# Substitutions in a minibinder against a Lactobacillus TetR regulator

This site asks a binder to cover a small hydrophobic patch while satisfying the charged and polar side chains around it. Acids and bases lie close together on its helices, so a charge that suits one neighbor can repel another. The target is a Lactobacillus transcriptional regulator containing a Firmicutes-type TetR C-terminal domain.

Target sequence: MKNKEISLNTKREFARALKKLLKKEPLNKITVCELLTLTNKSRPTFYYHFRDVPDLIKWTVQDEIINLLEQSKGYEKWYDDLYQIFQYFSVNPTLGRAIYENLDIKQFNAIFREPQNRILLGYIDEVISKEKLHVSQKDRDFIAHFFTGGFTEIIIDWLNNGQKETPEEMRDMFRRTQKDVIVHCLKMADQSHKS

Starting binder, 81 residues: SSEERRDKVSMVRLVNVQLDYLDPEDVLDNLRNVVKDKDSLIKYLKDLIEITKELRATDDPEESDQTIEALKKLLEIVKAE

Predicted starting complex, target first:
Amino acid sequence: MKNKEISLNTKREFARALKKLLKKEPLNKITVCELLTLTNKSRPTFYYHFRDVPDLIKWTVQDEIINLLEQSKGYEKWYDDLYQIFQYFSVNPTLGRAIYENLDIKQFNAIFREPQNRILLGYIDEVISKEKLHVSQKDRDFIAHFFTGGFTEIIIDWLNNGQKETPEEMRDMFRRTQKDVIVHCLKMADQSHKS
Amino acid sequence: SSEERRDKVSMVRLVNVQLDYLDPEDVLDNLRNVVKDKDSLIKYLKDLIEITKELRATDDPEESDQTIEALKKLLEIVKAE
């Protein structure tokens, strides 16, 4: 068993303990000491992996979302991924409140923007190939950053309003307002290179 | 409907990921946030089991079998209430 896998298992043990404590108290009251007691791990082991408790919850959510998004395959992956993010938080709304209240924009971007950007670039490359478009690397990257930024902000707003919309309602709003918009932007960028 | 099936496929995938981070009982608590009624939850769990069996043909069969086993355990917990 590789050292990386042992390290991942240790991090996941702390994540399990964190999720149990979040059922009983807000994130800002959870201490490293409580986590050590529940995991039977040492204080140096915790600090080897994490700076503090907010760093643990950031890592926990980030790792779960990355693994969830890597399970999706196929043509409609982008919409399935959006639905899965909303579904992820809908099953445990306490977690969404904890991260909204305790994480900053850089931490939100690490959780949502970076993984979504990678997946959206994959979708964009499929559209470029299928539609036989000629889009510069710069325009490709700009379009991906623009849309992942917008989607990340929509997730943040949804967490802020207490997750009032269901995952299905959020998916329906994206379908009604954003369907084919990315394809349209790519086609416009193709025309801009015909000079 | 086919959309309802796709939503349950998404939930099967979520359960599979959550098993790396949660005890089965905590996964059940998450499902109770989605389906509040006991009889509805029993039906929902049975539906997830059947969908996971269908996905086994195209997904990793060992991961599918792990998820099926976990869902069956959750179903028995709910029935015993």

Binder helix 1 crosses the patch formed by target L68, Y88 and V91, reaching target R171 and R175 at one end and R12 at the other. The following loop and helix 2 meet target K19, K20, K23 and V91. All structures and outcomes here are computed predictions, and real binding may differ. Each design modifies the current lead, initially the starting binder.

## Design 1: D7E, R13A, L14F

With D7E, R13A and L14F in helix 1, the binder is far inferior by the score. In the lead, binder D7 pairs with target R171, binder R13 only grazes the surface, and binder L14 nestles among target L68, Q87, Y88 and V91. The variant has no reliable placement. Phenylalanine may crowd the patch, but its effect is not isolated.

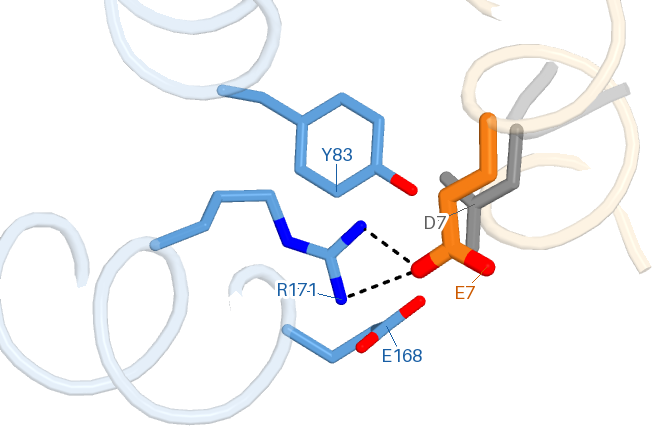
Binder D7E, with the old side chain in gray, the new one in orange, and target Y83, E168 and R171 in blue. Each close-up shows one of several predicted models, with close polar atoms joined by dashes; only those that persist from model to model count as bonds in the text.

## Design 2: E3R, Y21A, N30W

E3R, Y21A and N30W are predicted to destabilize the complex severely, leaving its geometry uncertain. Binder E3 forms salt bridges with target R171 and R175, which an arginine would probably repel. Alanine cannot supply the hydrogen bonds from binder Y21 to target R12, D63 and N67, and tryptophan adds bulk where binder N30 meets target V91. Any of these could contribute.

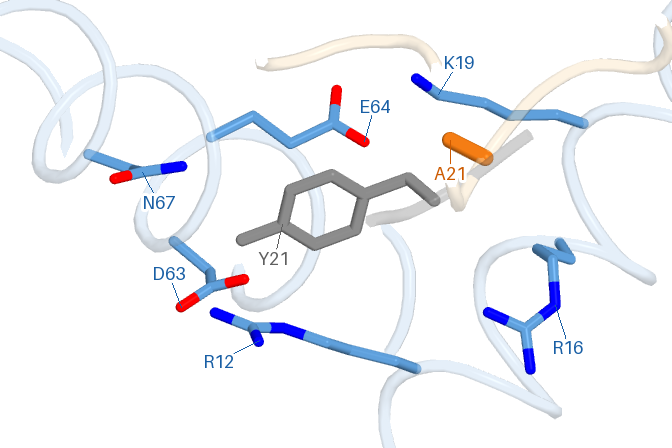
Binder Y21A with target R12, R16, K19, D63, E64 and N67.

## Design 3: R13Q, L14F

R13Q and L14F make the design much less likely to bind, by the model, and no dependable arrangement emerges. Binder R13 has only marginal contact with target L68, Q71 and Q84, whereas binder L14 sits squarely on the hydrophobic patch. That suggests a poor fit for the rigid aromatic ring, although the arginine is removed here too.

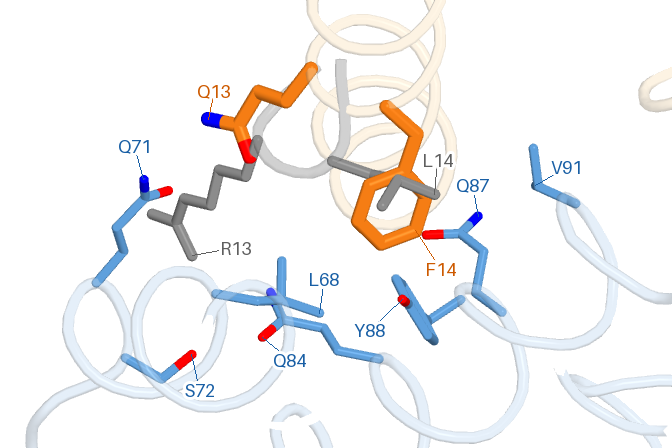
Binder L14F and R13Q with target L68, Q71, S72, Q84, Q87, Y88 and V91.

## Design 4: M11N, V17I, D20Q

The combination of M11N, V17I and D20Q is far inferior by the score, so the starting binder remains the lead. Along helix 1, M11 rests on target Q87 and V91, binder V17 on target N67 and L68, and binder D20 pairs with target R12. The new contacts cannot be assigned reliably. Trading methionine for a short polar amide plausibly uncovers hydrophobic surface, while the other substitutions may crowd their neighbors.

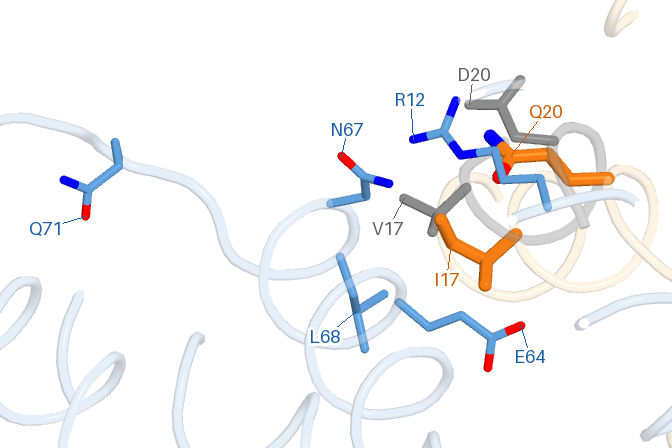
Binder V17I and D20Q with target R12, E64, N67, L68 and Q71.

## Design 5: E3D, D20N, N30S

E3D, D20N and N30S are predicted to stabilize the complex, and all three enter the current lead. Binder D3 keeps the salt bridges to target R171 and R175 but no longer lies against R171. Binder N20 gives up the salt bridge to target R12 while retaining a backbone hydrogen bond with target R16. On helix 2, S30 still touches target V91.

New packing appears elsewhere, between binder R6, Y21 and V34 and target D80, A15 and S90, respectively. The gain may therefore reflect a subtle reseating of the binder, which cannot be credited to any one substitution.

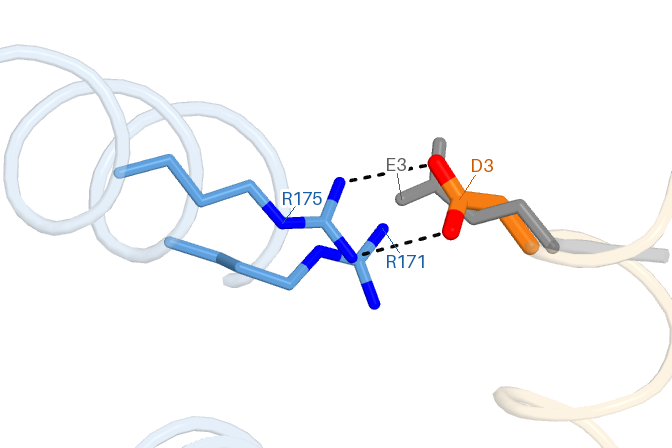
Binder E3D with target R171 and R175.

## Design 6: L14A, Y21K, D29S

By the model, L14A, Y21K and D29S leave the design far less likely to bind. It cannot be positioned with confidence, so only the old contacts offer clues. Alanine would fill less of the patch than binder L14. Lysine replaces the ring of binder Y21 with a positive charge near target R12 and K19, and serine cannot keep the salt bridge from binder D29 to target K23.

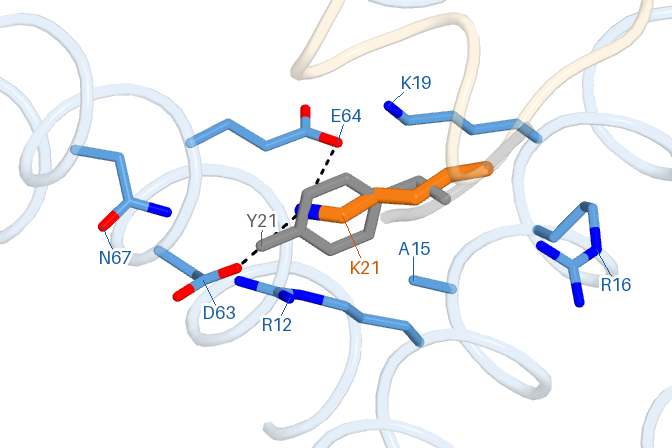
Binder Y21K with target R12, A15, R16, K19, D63, E64 and N67.

## Design 7: R13L, Q18H, L22I

R13L, Q18H and L22I give a design that is greatly inferior by the score. Binder L13 keeps the arginine's contact with target Q71, and binder I22, in the loop, still leans on target K19. Where binder Q18 hardly engages, histidine contacts target Y88 and hydrogen-bonds to target N92. Binder V34 loses target S90, but these changes do not readily explain so large a decline.

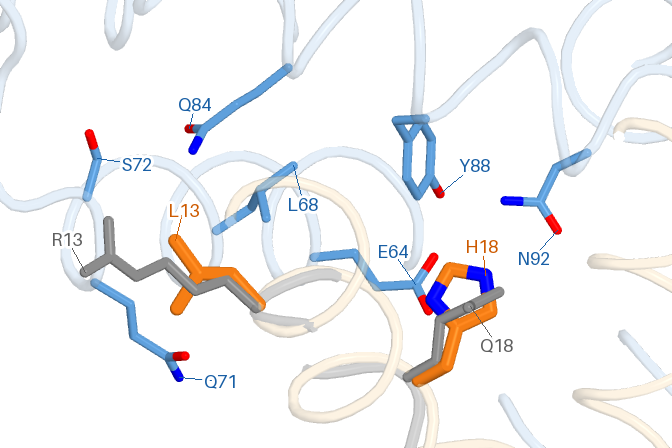
Binder R13L and Q18H with target E64, L68, Q71, S72, Q84, Y88 and N92.

## Design 8: D7N, I42E, V78L

D7N, I42E and V78L give a design that is superior by the score and becomes the current lead. Binder D7 forms a salt bridge with target R171 but also sits near the like charge of target E168. Neutral N7 hydrogen-bonds to that arginine instead, keeping the packing on target Y83 and the backbone hydrogen bond with target Q87. Binder R6 stops packing against target D80.

Relief of repulsion is a reasonable explanation. However, I42E and V78L, away from the interface on helices 3 and 4, could act through the binder's fold.

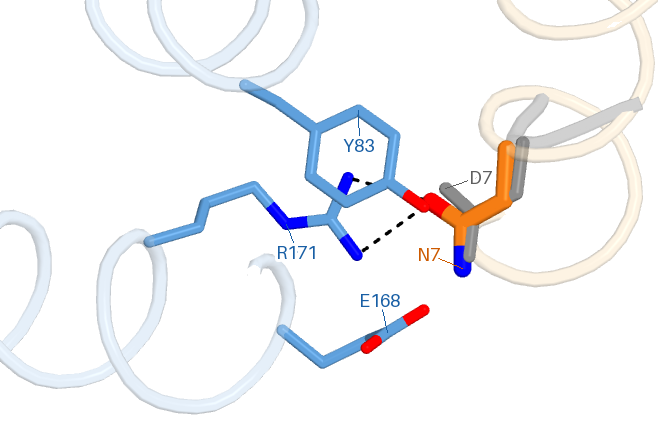
Binder D7N with target Y83, E168 and R171.

## Design 9: R6N, D23F

R6N and D23F are predicted to destabilize the complex and are not kept. Binder R6 pairs with target D80 while lying near the positive target R175, and asparagine makes no lasting contact. Binder position 23 only brushes target K20, before and after. The cost may come from the lost salt bridge or from an exposed phenylalanine in the loop.

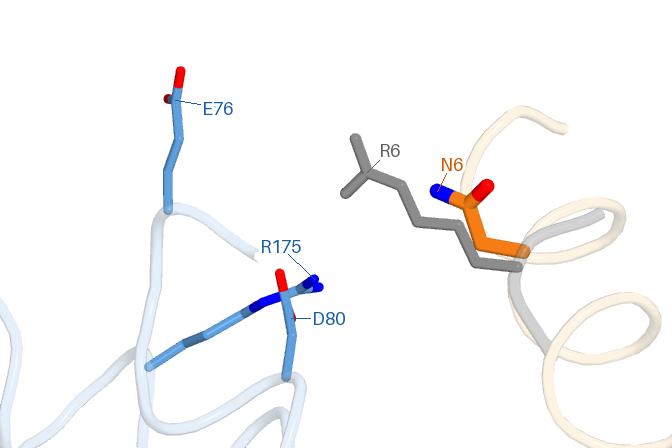
Binder R6N with target E76, D80 and R175.

## Design 10: N7Y, S10M, D26R

Carrying N7Y, S10M and D26R, the design is much less likely to bind, by the model, and finds no trustworthy position. Binder N7 and S10 both fit against target Y83 and hydrogen-bond with target Q87, where larger side chains may lack room. On helix 2, D26R replaces a salt-bridge partner of target K23 with a like charge, probably adding repulsion.

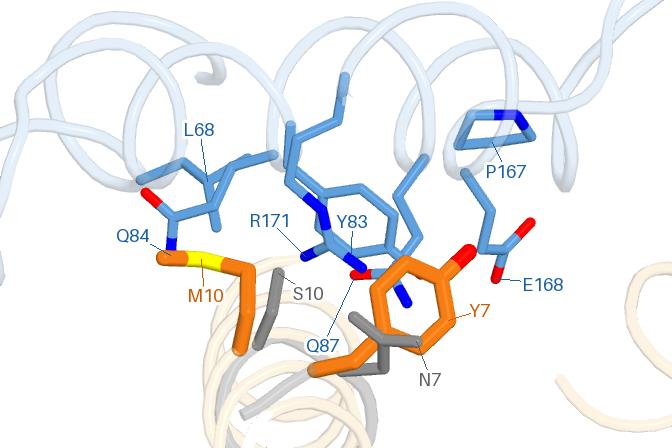
Binder N7Y and S10M, laid onto the earlier design's pose, with target L68, Y83, Q84, Q87, P167, E168 and R171.

## Design 11: Y44L, D59E, S64A

Y44L, D59E and S64A leave the design essentially level by the score, and the lead is unchanged. These binder positions lie in helix 3, a loop and helix 4, respectively. None has a persistent target contact in either form, which fits the neutral result.

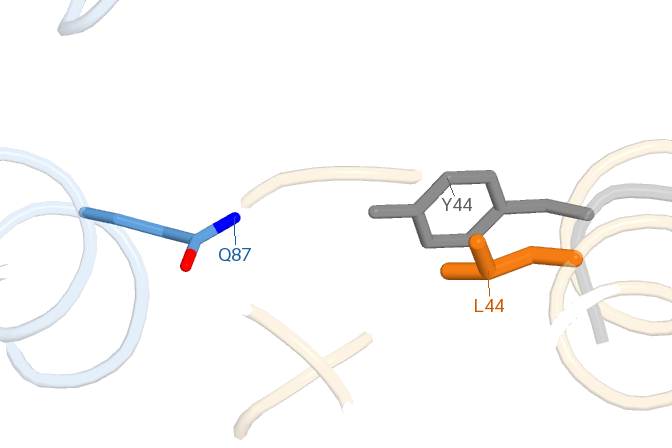
Binder Y44L with target Q87.

## Design 12: R6S, V27M

With R6S and V27M, the design is more likely to bind, by the model, and takes over as the current lead. Serine at binder position 6 removes both the salt bridge to target D80 and the like charge near target R175. Binder position 27, on helix 2, has no sustained contact either way. Elsewhere, binder N20 gains packing on target R12, and binder D26 gains a salt bridge to target K20.

The R6 salt bridge thus appears dispensable, which casts more suspicion on D23F in design 9. Whether serine or methionine drives the gain is unresolved.

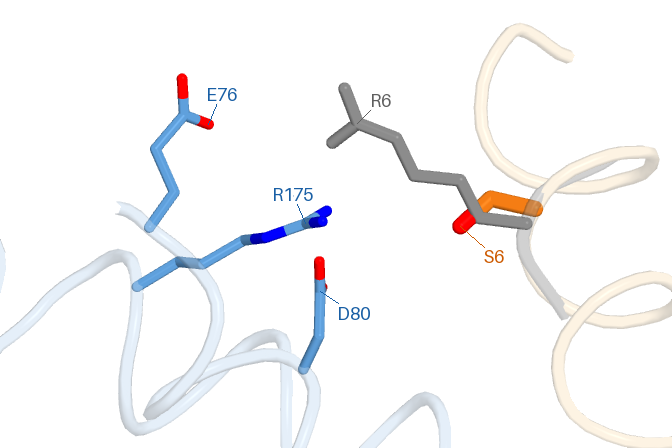
Binder R6S with target E76, D80 and R175.

## Design 13: V17Y, V34T

V17Y and V34T are predicted to destabilize the complex strongly. Binder Y17 gains hydrogen bonds to target R12, D63 and N67 but loses valine's contact with target L68. Binder T34 stays against target S90 and V91. Binder Q18 and Y21 gain contacts with target E64 and R16, while binder N20 and S30 lose their packing on target R12 and V91. The added polar bonds may not repay the lost packing, and threonine's hydroxyl may be poorly suited beside a valine.

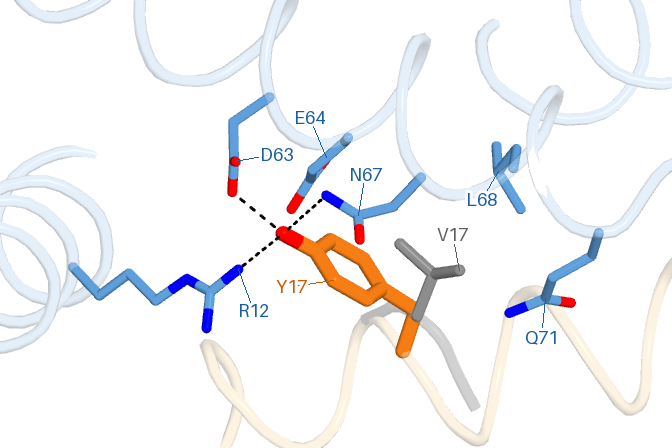
Binder V17Y with target R12, D63, E64, N67, L68 and Q71.

## Design 14: L14G, Y21F, D23N

By the score, L14G, Y21F and D23N are far inferior to the lead, with no credible bound geometry. Glycine strips away the side chain covering the hydrophobic patch and tends to weaken helices. Phenylalanine lacks the hydroxyl available to binder Y21 for hydrogen bonding with target R12 and D63. Asparagine cannot preserve the salt bridge from binder D23 to target K20. Their separate costs are unknown.

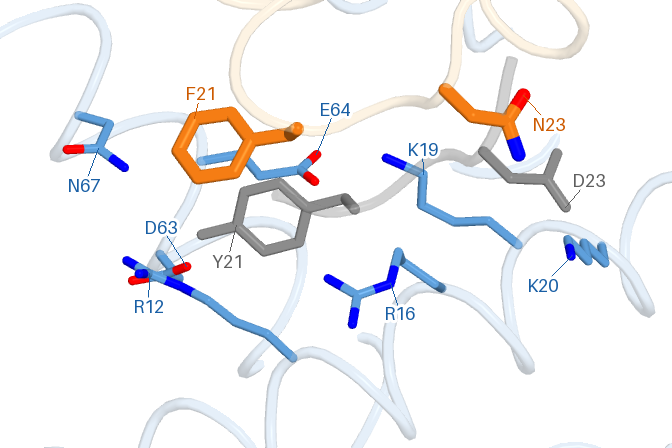
Binder Y21F and D23N with target R12, R16, K19, K20, D63, E64 and N67.

## Design 15: R13Q, Q18R

R13Q and Q18R make binding far less likely, by the model. Binder position 13 exchanges packing on target Q71 for a hydrogen bond to target Q84. Binder position 18 trades its hydrogen bond to target N92 for a salt bridge with target E64, but brings positive charge close to target K19. Repulsion may offset the new pairing, or the loss of binder R13 may matter, since every design lacking it fares badly.

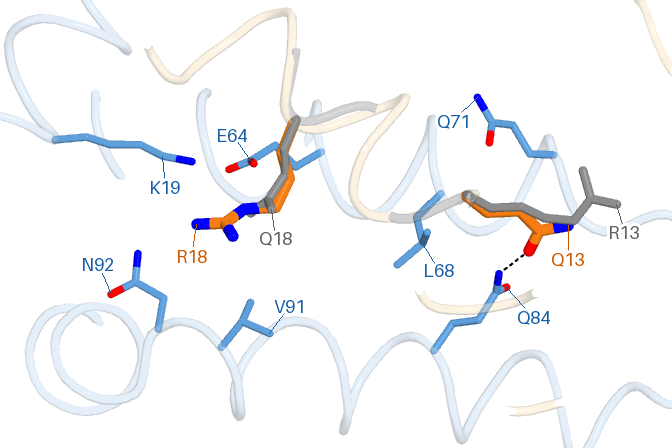
Binder Q18R and R13Q with target K19, E64, L68, Q71, Q84, V91 and N92.

## The final design: E3D, R6S, D7N, D20N, V27M, N30S, I42E, V78L

Design 12, which inherits the substitutions of designs 5 and 8, is the best overall. It is far superior to the starting binder by the score, and its interface is predicted with confidence.

Final sequence: SSDERSNKVSMVRLVNVQLNYLDPEDMLDSLRNVVKDKDSLEKYLKDLIEITKELRATDDPEESDQTIEALKKLLEILKAE

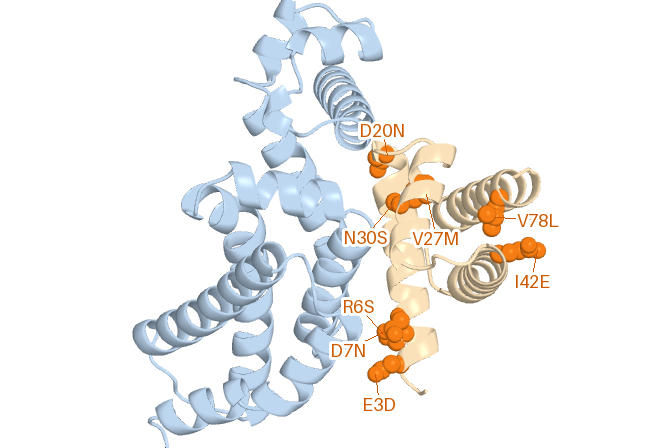
The whole final complex, with the target in pale blue, the binder in pale orange, and side chains that differ from the start as orange spheres.

## What this target wants from a binder

The predictions favor a helix presenting moderately sized nonpolar side chains: binder M11, L14 and V17 over the patch of target L68, Y88 and V91, flanked by S30, N33 and V34 from helix 2. They also favor tyrosine at binder position 21, which offers both a broad ring and hydrogen bonds to target R12 and D63. Binder R13 and Q18 are worth retaining despite their modest contacts. Because substitutions always come in groups, each of these preferences is an inference.

Around the patch, the favored design places acids at binder positions 3, 23, 26 and 29, facing target R175, K20 and K23. Where target charges are mixed, it uses compact neutral residues: binder S6, N7 and N20. Binder S10 likewise stays small and polar beside target Y83 and Q87.

The predictions argue against resizing binder L14, adding bulk at positions 7, 10 or 17, replacing Y21, and introducing positive charge beside the target's lysines and arginines. Extra hydrogen bonds or salt bridges alone are a poor guide, since several designs gain them and are still predicted to bind much less well.